A binder for this site on the endodeoxyribonuclease RusA from Collinsella has to cover exposed hydrophobic side chains, between a helix and a strand edge, while accommodating the aspartates and lysines around them. All structures and binding outcomes described here were estimated by computation, and none was measured.

Target sequence: MARRELIDRLEFFIPTNRVAKNGRKQGMDGLNEIVRQSRGNVHLANKRKYENERHVAKYALEAMKEAGWVADERLCFVELTFIEPDKRRDDDNVFAGAKYILDALCRPHPRGGRIIHSNGVGAFFDDDPFHVALHCKRGEPDKQNPGVRVRITRMVEDGS

Starting design, a 75-residue minibinder: MNNFKVIFYAYNKKKKKKKKGSITISSSSSKWSNILDIALLEIKDEIKKLFKDDDDDDDDDDFKFSFEIFPDDDN

Predicted structure:
């Protein structure tokens, strides 16, 4: 094949960080978990969000180092495949997790005199649809290995 | 104001029917934290309309969906 794919690809799997008391693996935090924590107080909600972002960042950073991936201003196509242990959670609940996944993948940037997303690994330049085209879907349930598969692609410039 | 195109694919598990749809959302914010909330709500509403025409079943947990979101304006 003389026509080669002119895309950069970054792929990795984020295993769940949530395990029930009895050892059963749970899906990653969705809307209900995010909302439940924030009703307690804002500090507890921020801590749980930070935990999720750090967890995502761990696997993203490993993949980025292995692939030599560095963010730039090109549009990235980000596909998130949510692997739940079963089919009980509604899709909008599950897909709400995309918020903290994207935050963890975004590069850190200043806001109000502070650096927000300080644990962001910089897989893409900004968290807007001009830098990220987002595709969310569910995969086949997996009780043994729930988590989120991430695939990031961007077009390389054609040799001109 | 920014316009974003949403393409979604919905599957009603009870009726074993698939439908595809598209919507345009507008937001003064271009951050995913805002756009995703708007998109998820509007996708659910549009899916309800699509399956309401087939039957009077109006049960959100009867459908699954996937979606893509990207900028709509290429001018």
């Amino acid at each position: 094949m003389a026509r080669r794919e002119l895309i950069d690809r970054l792929e990795f799997f984020i295993p769940t960080n949530r395990v029930a008391k009895n050892g059963r693996k749970q899906g990653m935090d969705g809307l209900n978990e995010i909302v439940r924590q924030s009703r307690g107080n804002v500090h507890l909600a921020n801590k749980r969000k930070y935990e999720n972002e750090r967890h995502v960042a761990k696997y993203a950073l490993e993949a980025m180092k292995e692939a030599g991936w560095v963010a730039d201003e090109r549009l990235c196509f980000v596909e998130l495949t949510f692997i739940e242990p079963d089919k009980r959670r509604d899709d909008d609940n599950v897909f709400a997790g995309a918020k903290y996944i994207l935050d963890a993948l975004c590069r850190p940037h200043p806001r109000g005199g502070r650096i927000i997303h300080s644990n962001g690994v910089g897989a893409f330049f900004d968290d807007d649809p001009f830098h990220v085209a987002l595709h969310c879907k569910r995969g086949e349930p997996d009780k043994q290995n729930p988590g989120v598969r991430v695939r990031i692609t961007r077009m390389v410039e054609d040799g001109s | 104001m920014n316009n974003f195109k949403v393409i979604f694919y919905a599957y009603n598990k009870k009726k074993k029917k698939k439908k595809k749809g598209s919507i345009t959302i507008s937001s003064s914010s271009s951050k995913w934290s805002n756009i995703l909330d708007i998109a998820l709500l509007e996708i659910k509403d549009e899916i309800k309309k699509l399956f309401k025409d087939d039957d009077d079943d109006d049960d959100d947990d009867d459908f699954k969906f996937s979606f893509e979101i990207f900028p709509d304006d290429d001018n």

In the starting model, the binder's third strand paired with the target's backbone at Leu134 and Cys136, while its helix reached from target Asp92 to the loop around Asp127. Residues cited with numbers above 75 all belong to the target. Each round tested a swap against the parent sequence, meaning the best design up to that point.

The first round, with alanine in place of Ser30, left predicted binding unchanged. This binder loop residue only grazed target Asp127 through Phe130, and alanine stayed at the fringe. Neighbouring Lys31 gained a salt bridge to target Asp126 without evident benefit, and the parent was kept.

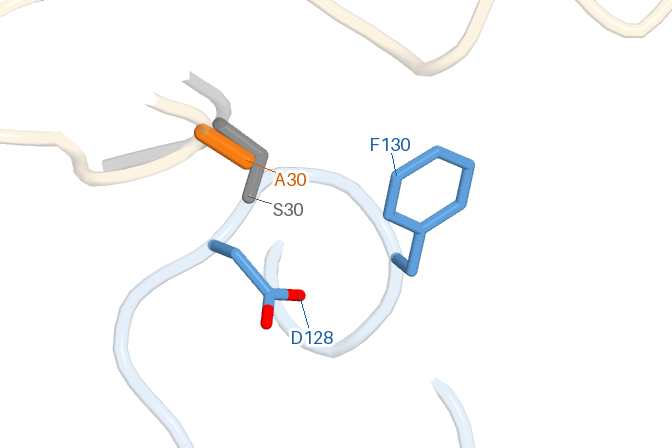
Alanine in place of Ser30 near target Asp128 and Phe130, with the old side chain gray, the new one orange and target residues blue. The close-ups each come from a single predicted structure, whose polar contacts are dashed; the text counts only contacts that most of the models share.

Proline in place of Phe65 ranked worse. In the binder's third strand, phenylalanine had rested against target Asp91 and Phe95 and made a backbone hydrogen bond to Asp91. The variant could not be docked with confidence, so its contacts are unknown. Proline lacks both an aromatic ring and an amide hydrogen, and either could have mattered.

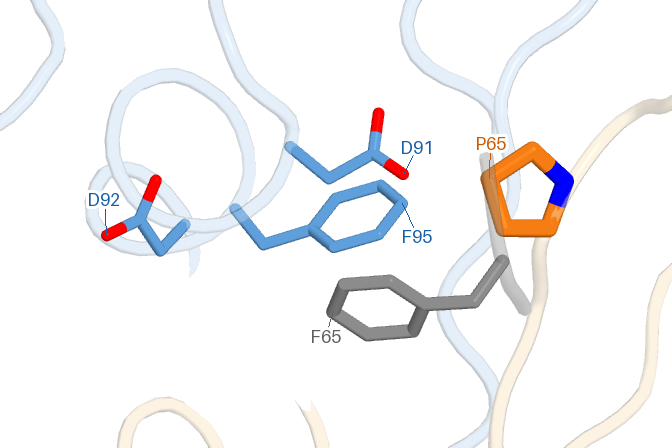
Proline in place of Phe65, with target Asp91, Asp92 and Phe95.

Glycine in place of Ser30 made no real difference to the ranking. Like alanine, it merely brushed the target loop, and binder Lys31 again reached Asp126. The serine side chain appeared to contribute little, and the parent stood.

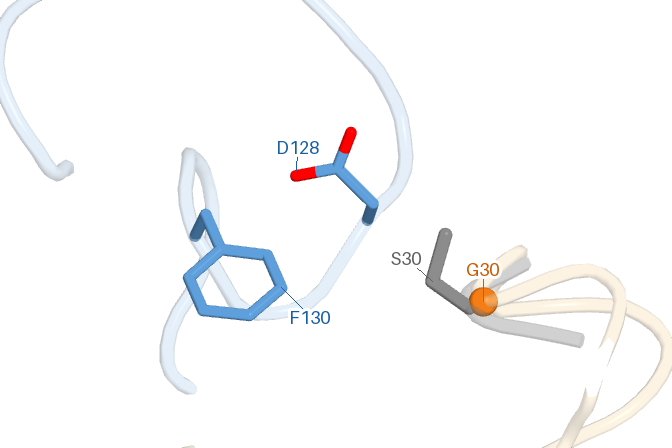
Glycine in place of Ser30, near target Asp128 and Phe130.

With asparagine in place of Asp37, predicted affinity held level. The binder helix lost its salt bridge to target Lys99, and asparagine found no lasting partner. Binder Ser33 and Leu36 settled against that lysine instead, which may have compensated. The swap was not retained.

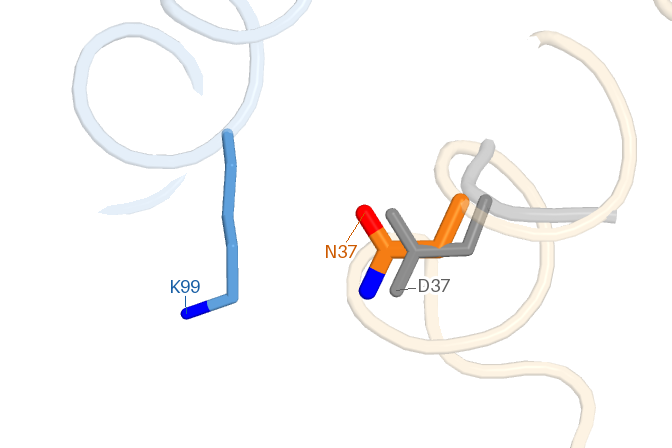
Asparagine in place of Asp37, with target Lys99.

Lysine in place of Pro71 brought a predicted gain and gave a new parent sequence. Both residues lay against target Pro129 and Phe130, so the contacts did not explain the difference. Lysine may have suited the binder's third strand better, or its charge may have complemented the nearby acidic loop, although no salt bridge appeared.

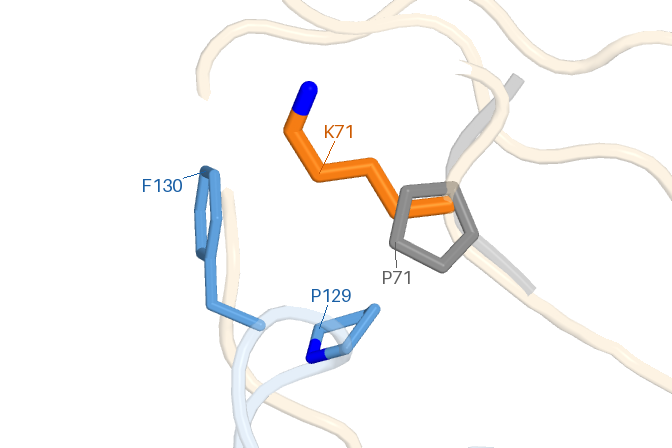
Lysine in place of Pro71, with target Pro129 and Phe130.

Methionine in place of Ile69 ranked alongside the parent and was set aside. This strand position held target Leu134 through a hydrogen bond between backbones, which methionine preserved. Elsewhere in the binder, Phe67 gained contact with Leu134 and Ile35 lost contact with Pro129.

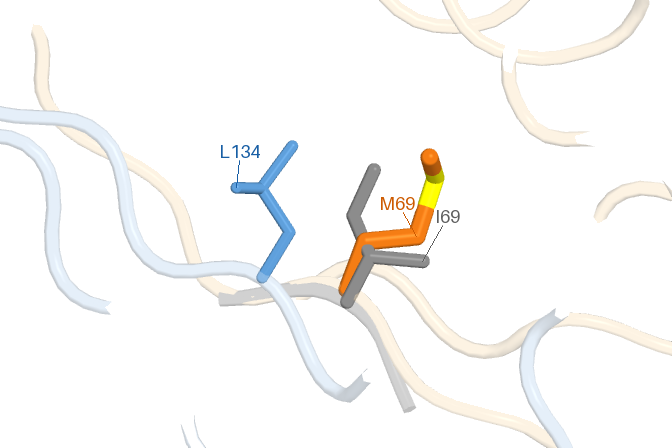
Methionine in place of Ile69, with target Leu134.

Predicted binding was far weaker with glutamine in place of Phe65. Glutamine still touched and hydrogen-bonded to target Asp91, but gave up the ring's contacts with Asp92 and Phe95. New salt bridges from binder Asp62 to Lys87 and from binder Lys64 to Glu140 did not rescue it. A polar amide was probably a poor substitute for aromatic packing.

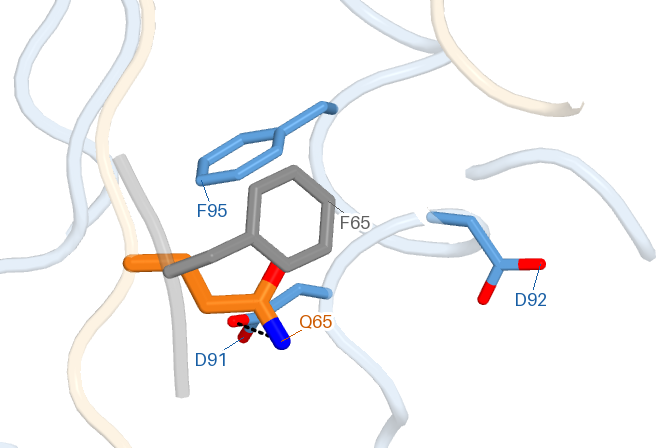
Glutamine in place of Phe65, with target Asp91, Asp92 and Phe95.

Tyrosine in place of Asn2 ranked better and joined Lys71 in the parent sequence. Asparagine, in the binder's first strand, had scarcely reached target Phe130, whereas tyrosine lay against it. Binder Leu36 also gained contact with Leu134. The added hydrophobic burial plausibly accounted for the improvement.

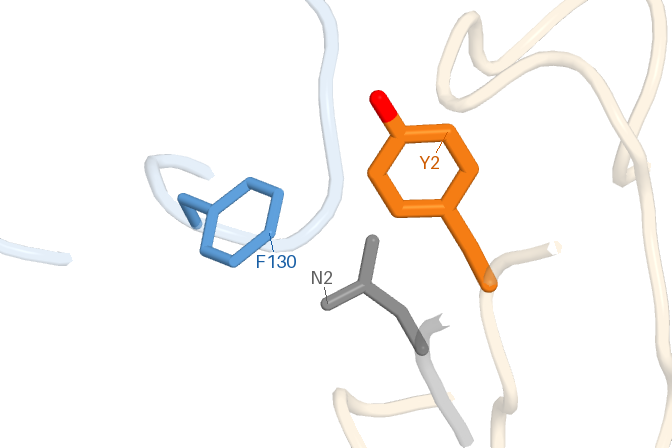
Tyrosine in place of Asn2, with target Phe130.

Isoleucine in place of Trp32 gave higher predicted affinity and was carried forward. From the binder helix, tryptophan had covered target Leu102, Val132, Leu134 and Asp127 through Pro129. Isoleucine let go of Asp128 and Pro129 but kept the aliphatic cluster and the backbone bond to Asp127. Binder Lys31 gained a hydrogen bond to His117, and binder Ser33 a backbone hydrogen bond to Lys99, suggesting that the smaller side chain let this end of the helix seat better. The ranking improved even though binder Tyr2 and Ile35 lost their packing with Phe130 and Pro129, respectively.

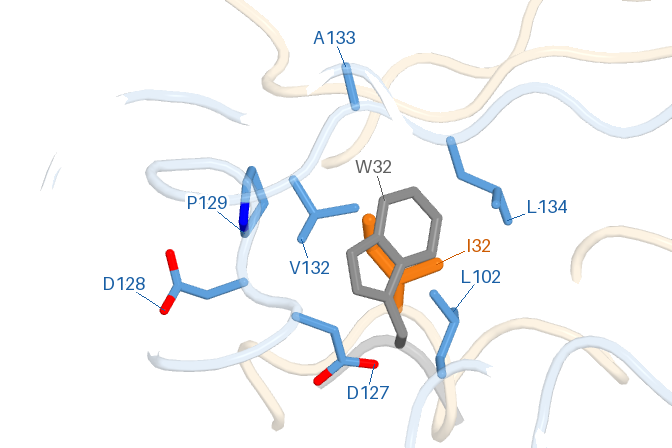
Isoleucine in place of Trp32, with target Leu102, Asp127, Asp128, Pro129, Val132, Ala133 and Leu134.

Tyrosine in place of Phe65 was neutral in the predictions, so phenylalanine stayed. Tyrosine kept the backbone bond to target Asp91 and the contact with Phe95, although both it and binder Lys44 lost their packing against Asp92. Set beside the glutamine result, this pointed to the aromatic ring as the useful feature.

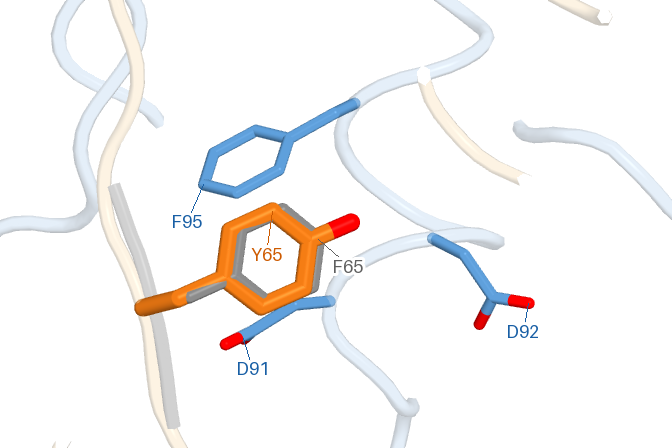
Tyrosine in place of Phe65, with target Asp91, Asp92 and Phe95.

The ranking hardly moved with serine in place of Lys64, and the parent remained. Lysine, in the binder's third strand, had sat near the like charge of target Arg138, while serine just skimmed Asp91. Binder Lys13 also ceased to lie near Lys87. Neither repulsion seemed to have cost much.

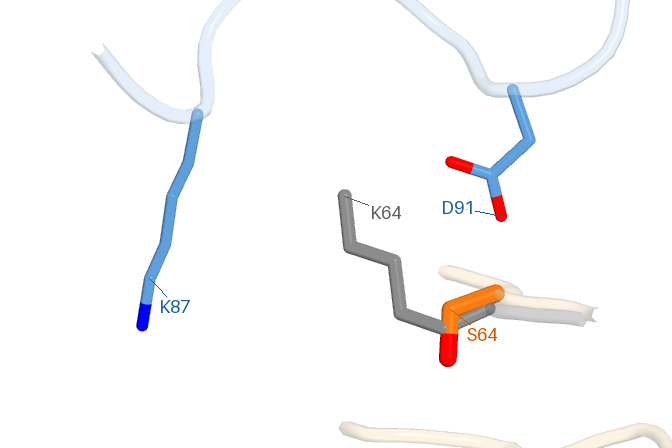
Serine in place of Lys64, with target Lys87 and Asp91.

Leucine in place of Phe70 produced neither a predicted gain nor a loss and was not adopted. The ring had leaned on target Ala133 from the binder strand, and leucine only brushed Ala133 and Pro129. Binder Ile69 picked up contact with Leu134 as Ile32 lost it. Close packing at position 70 looked dispensable.

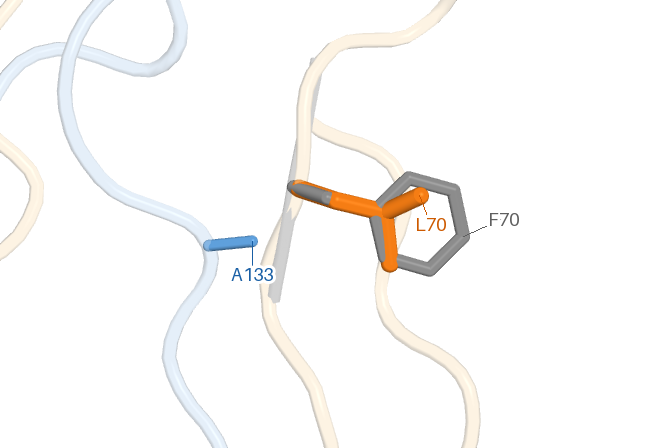
Leucine in place of Phe70, with target Ala133.

With phenylalanine in place of Leu40, predicted binding stayed about the same, as did the parent sequence. Either side chain reached from the binder helix to target Asp92, Phe95 and Ala96. This patch apparently had room for a larger hydrophobic group but offered no reward for it.

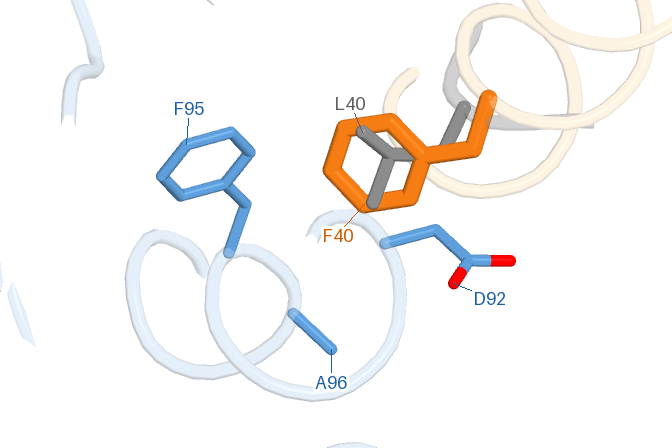
Phenylalanine in place of Leu40, with target Asp92, Phe95 and Ala96.

Arginine in place of Phe65 led to a predicted loss. It remained against target Asp91 but lost Asp92, Phe95 and the backbone hydrogen bond, and formed no salt bridge with either aspartate. As with glutamine, leaving Phe95 without its aromatic partner was a likely cause.

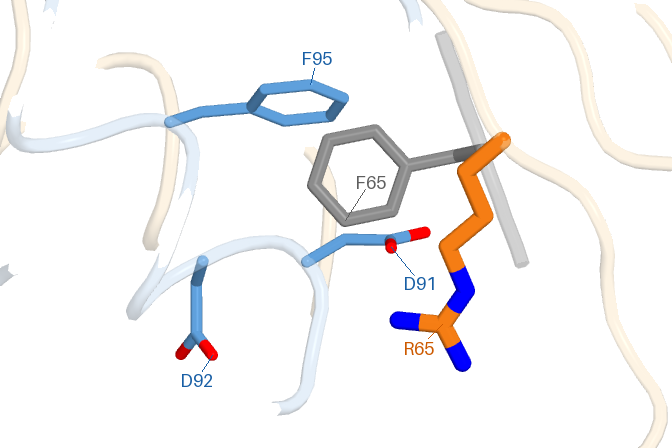
Arginine in place of Phe65, with target Asp91, Asp92 and Phe95.

Proline in place of Leu40 ranked far worse. It still met target Asp92 and Phe95 but no longer Ala96. Farther along the binder helix, Ile32 left Leu134, Ser33 left Leu102 and Asn34 lost its hydrogen bond to Lys99, while other contacts formed. Since phenylalanine had been tolerated here, proline probably did its harm by distorting the helix.

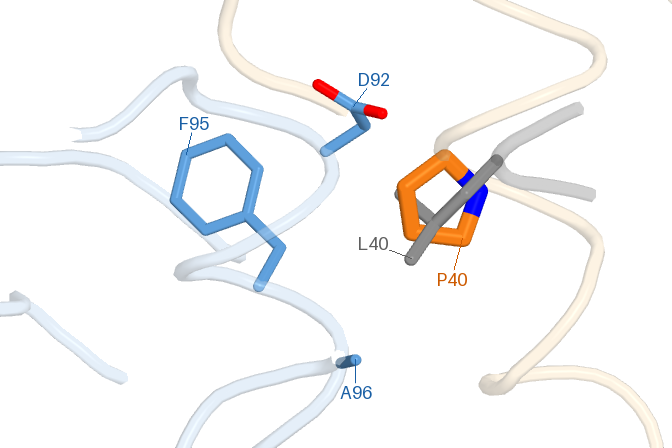
Proline in place of Leu40, with target Asp92, Phe95 and Ala96.

Predicted affinity was lower with phenylalanine in place of Leu36. Leucine had fitted against target Ala96, Ala98 and Lys99, and the ring traded Ala96 for Phe95 and Leu134. Meanwhile binder Ile32 lost Leu102 and Leu134, and Ser33 lost its backbone bond to Lys99. The extra bulk may have displaced this end of the helix, a cost that a restored salt bridge from binder Asp37 to Lys99 did not offset.

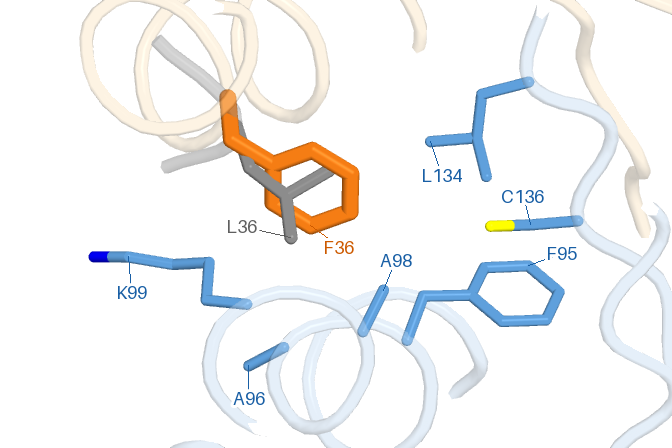
Phenylalanine in place of Leu36, with target Phe95, Ala96, Ala98, Lys99, Leu134 and Cys136.

Leucine in place of Phe67 weakened predicted binding. Both strand residues touched target Phe95 and Cys136 and paired with the Cys136 backbone, so the direct contacts gave no explanation. In the binder helix, however, Ser33 and Asn34 lost hydrogen bonds to Lys99, and Ser33 lost contact with Leu102. The ring may have filled the space better and helped to position the helix.

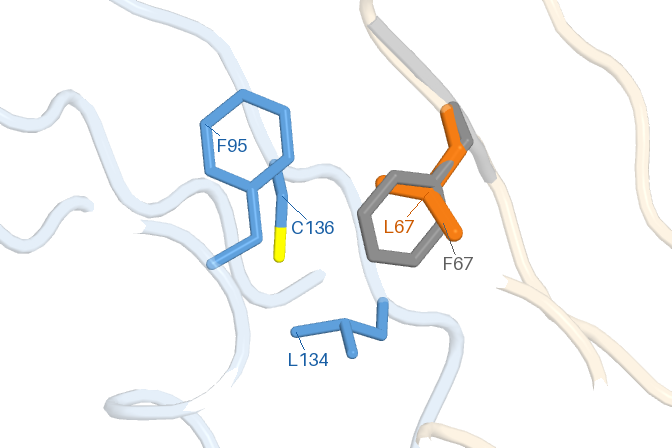
Leucine in place of Phe67, with target Phe95, Leu134 and Cys136.

Alanine in place of Ser30, now tested in the updated parent, again ranked about the same and was not kept. Serine and alanine alike made only glancing contact with target Asp127, Asp128 and Pro129.

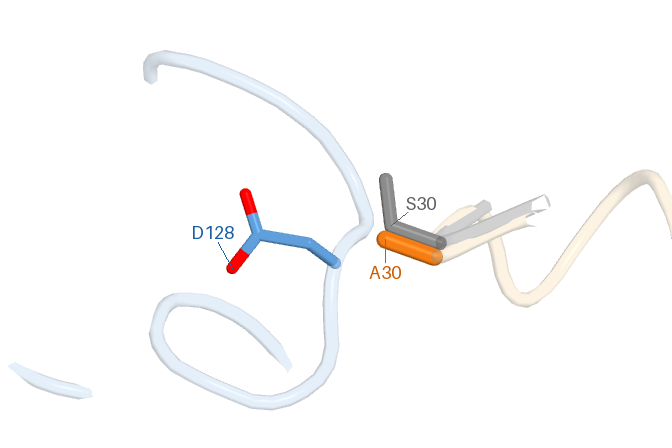
Alanine in place of Ser30, near target Asp128.

The best design overall carried tyrosine in place of Asn2, isoleucine in place of Trp32 and lysine in place of Pro71. It ranked far better than the start, and its interface was predicted with confidence.

Final design: MYNFKVIFYAYNKKKKKKKKGSITISSSSSKISNILDIALLEIKDEIKKLFKDDDDDDDDDDFKFSFEIFKDDDN

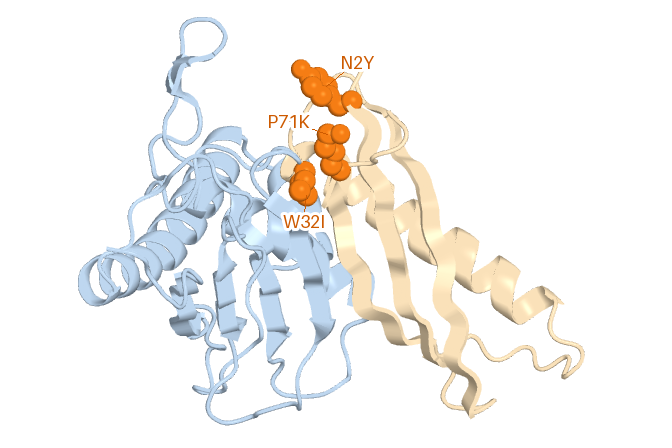
The whole final complex, with the target pale blue, the binder pale orange and the side chains that differ from the start as orange spheres.

For this target, the predictions favored a binder strand paired with the backbone of Leu134 and Cys136, together with hydrophobic cover for Phe95. That meant an aromatic ring at binder position 65, phenylalanine over leucine at 67, and leucine or phenylalanine at 40. Toward target Leu102, Val132 and Lys99, they preferred moderate aliphatic side chains, with isoleucine at binder position 32 and leucine at 36. Around these, binder residues 31 to 34 supplied polar contacts to Lys99, Asp103, His117, Asp126 and Asp127. Near target Phe130, lysine at 71 and tyrosine at 2 were favored, though the lysine's benefit was unexplained and the tyrosine's packing did not persist.

The swaps tried at binder positions 30, 37, 64, 69 and 70 mattered little, and extra salt bridges did not make up for lost packing. The predictions argued against proline at 40 or 65, glutamine or arginine at 65, and bulky rings at 32 or 36.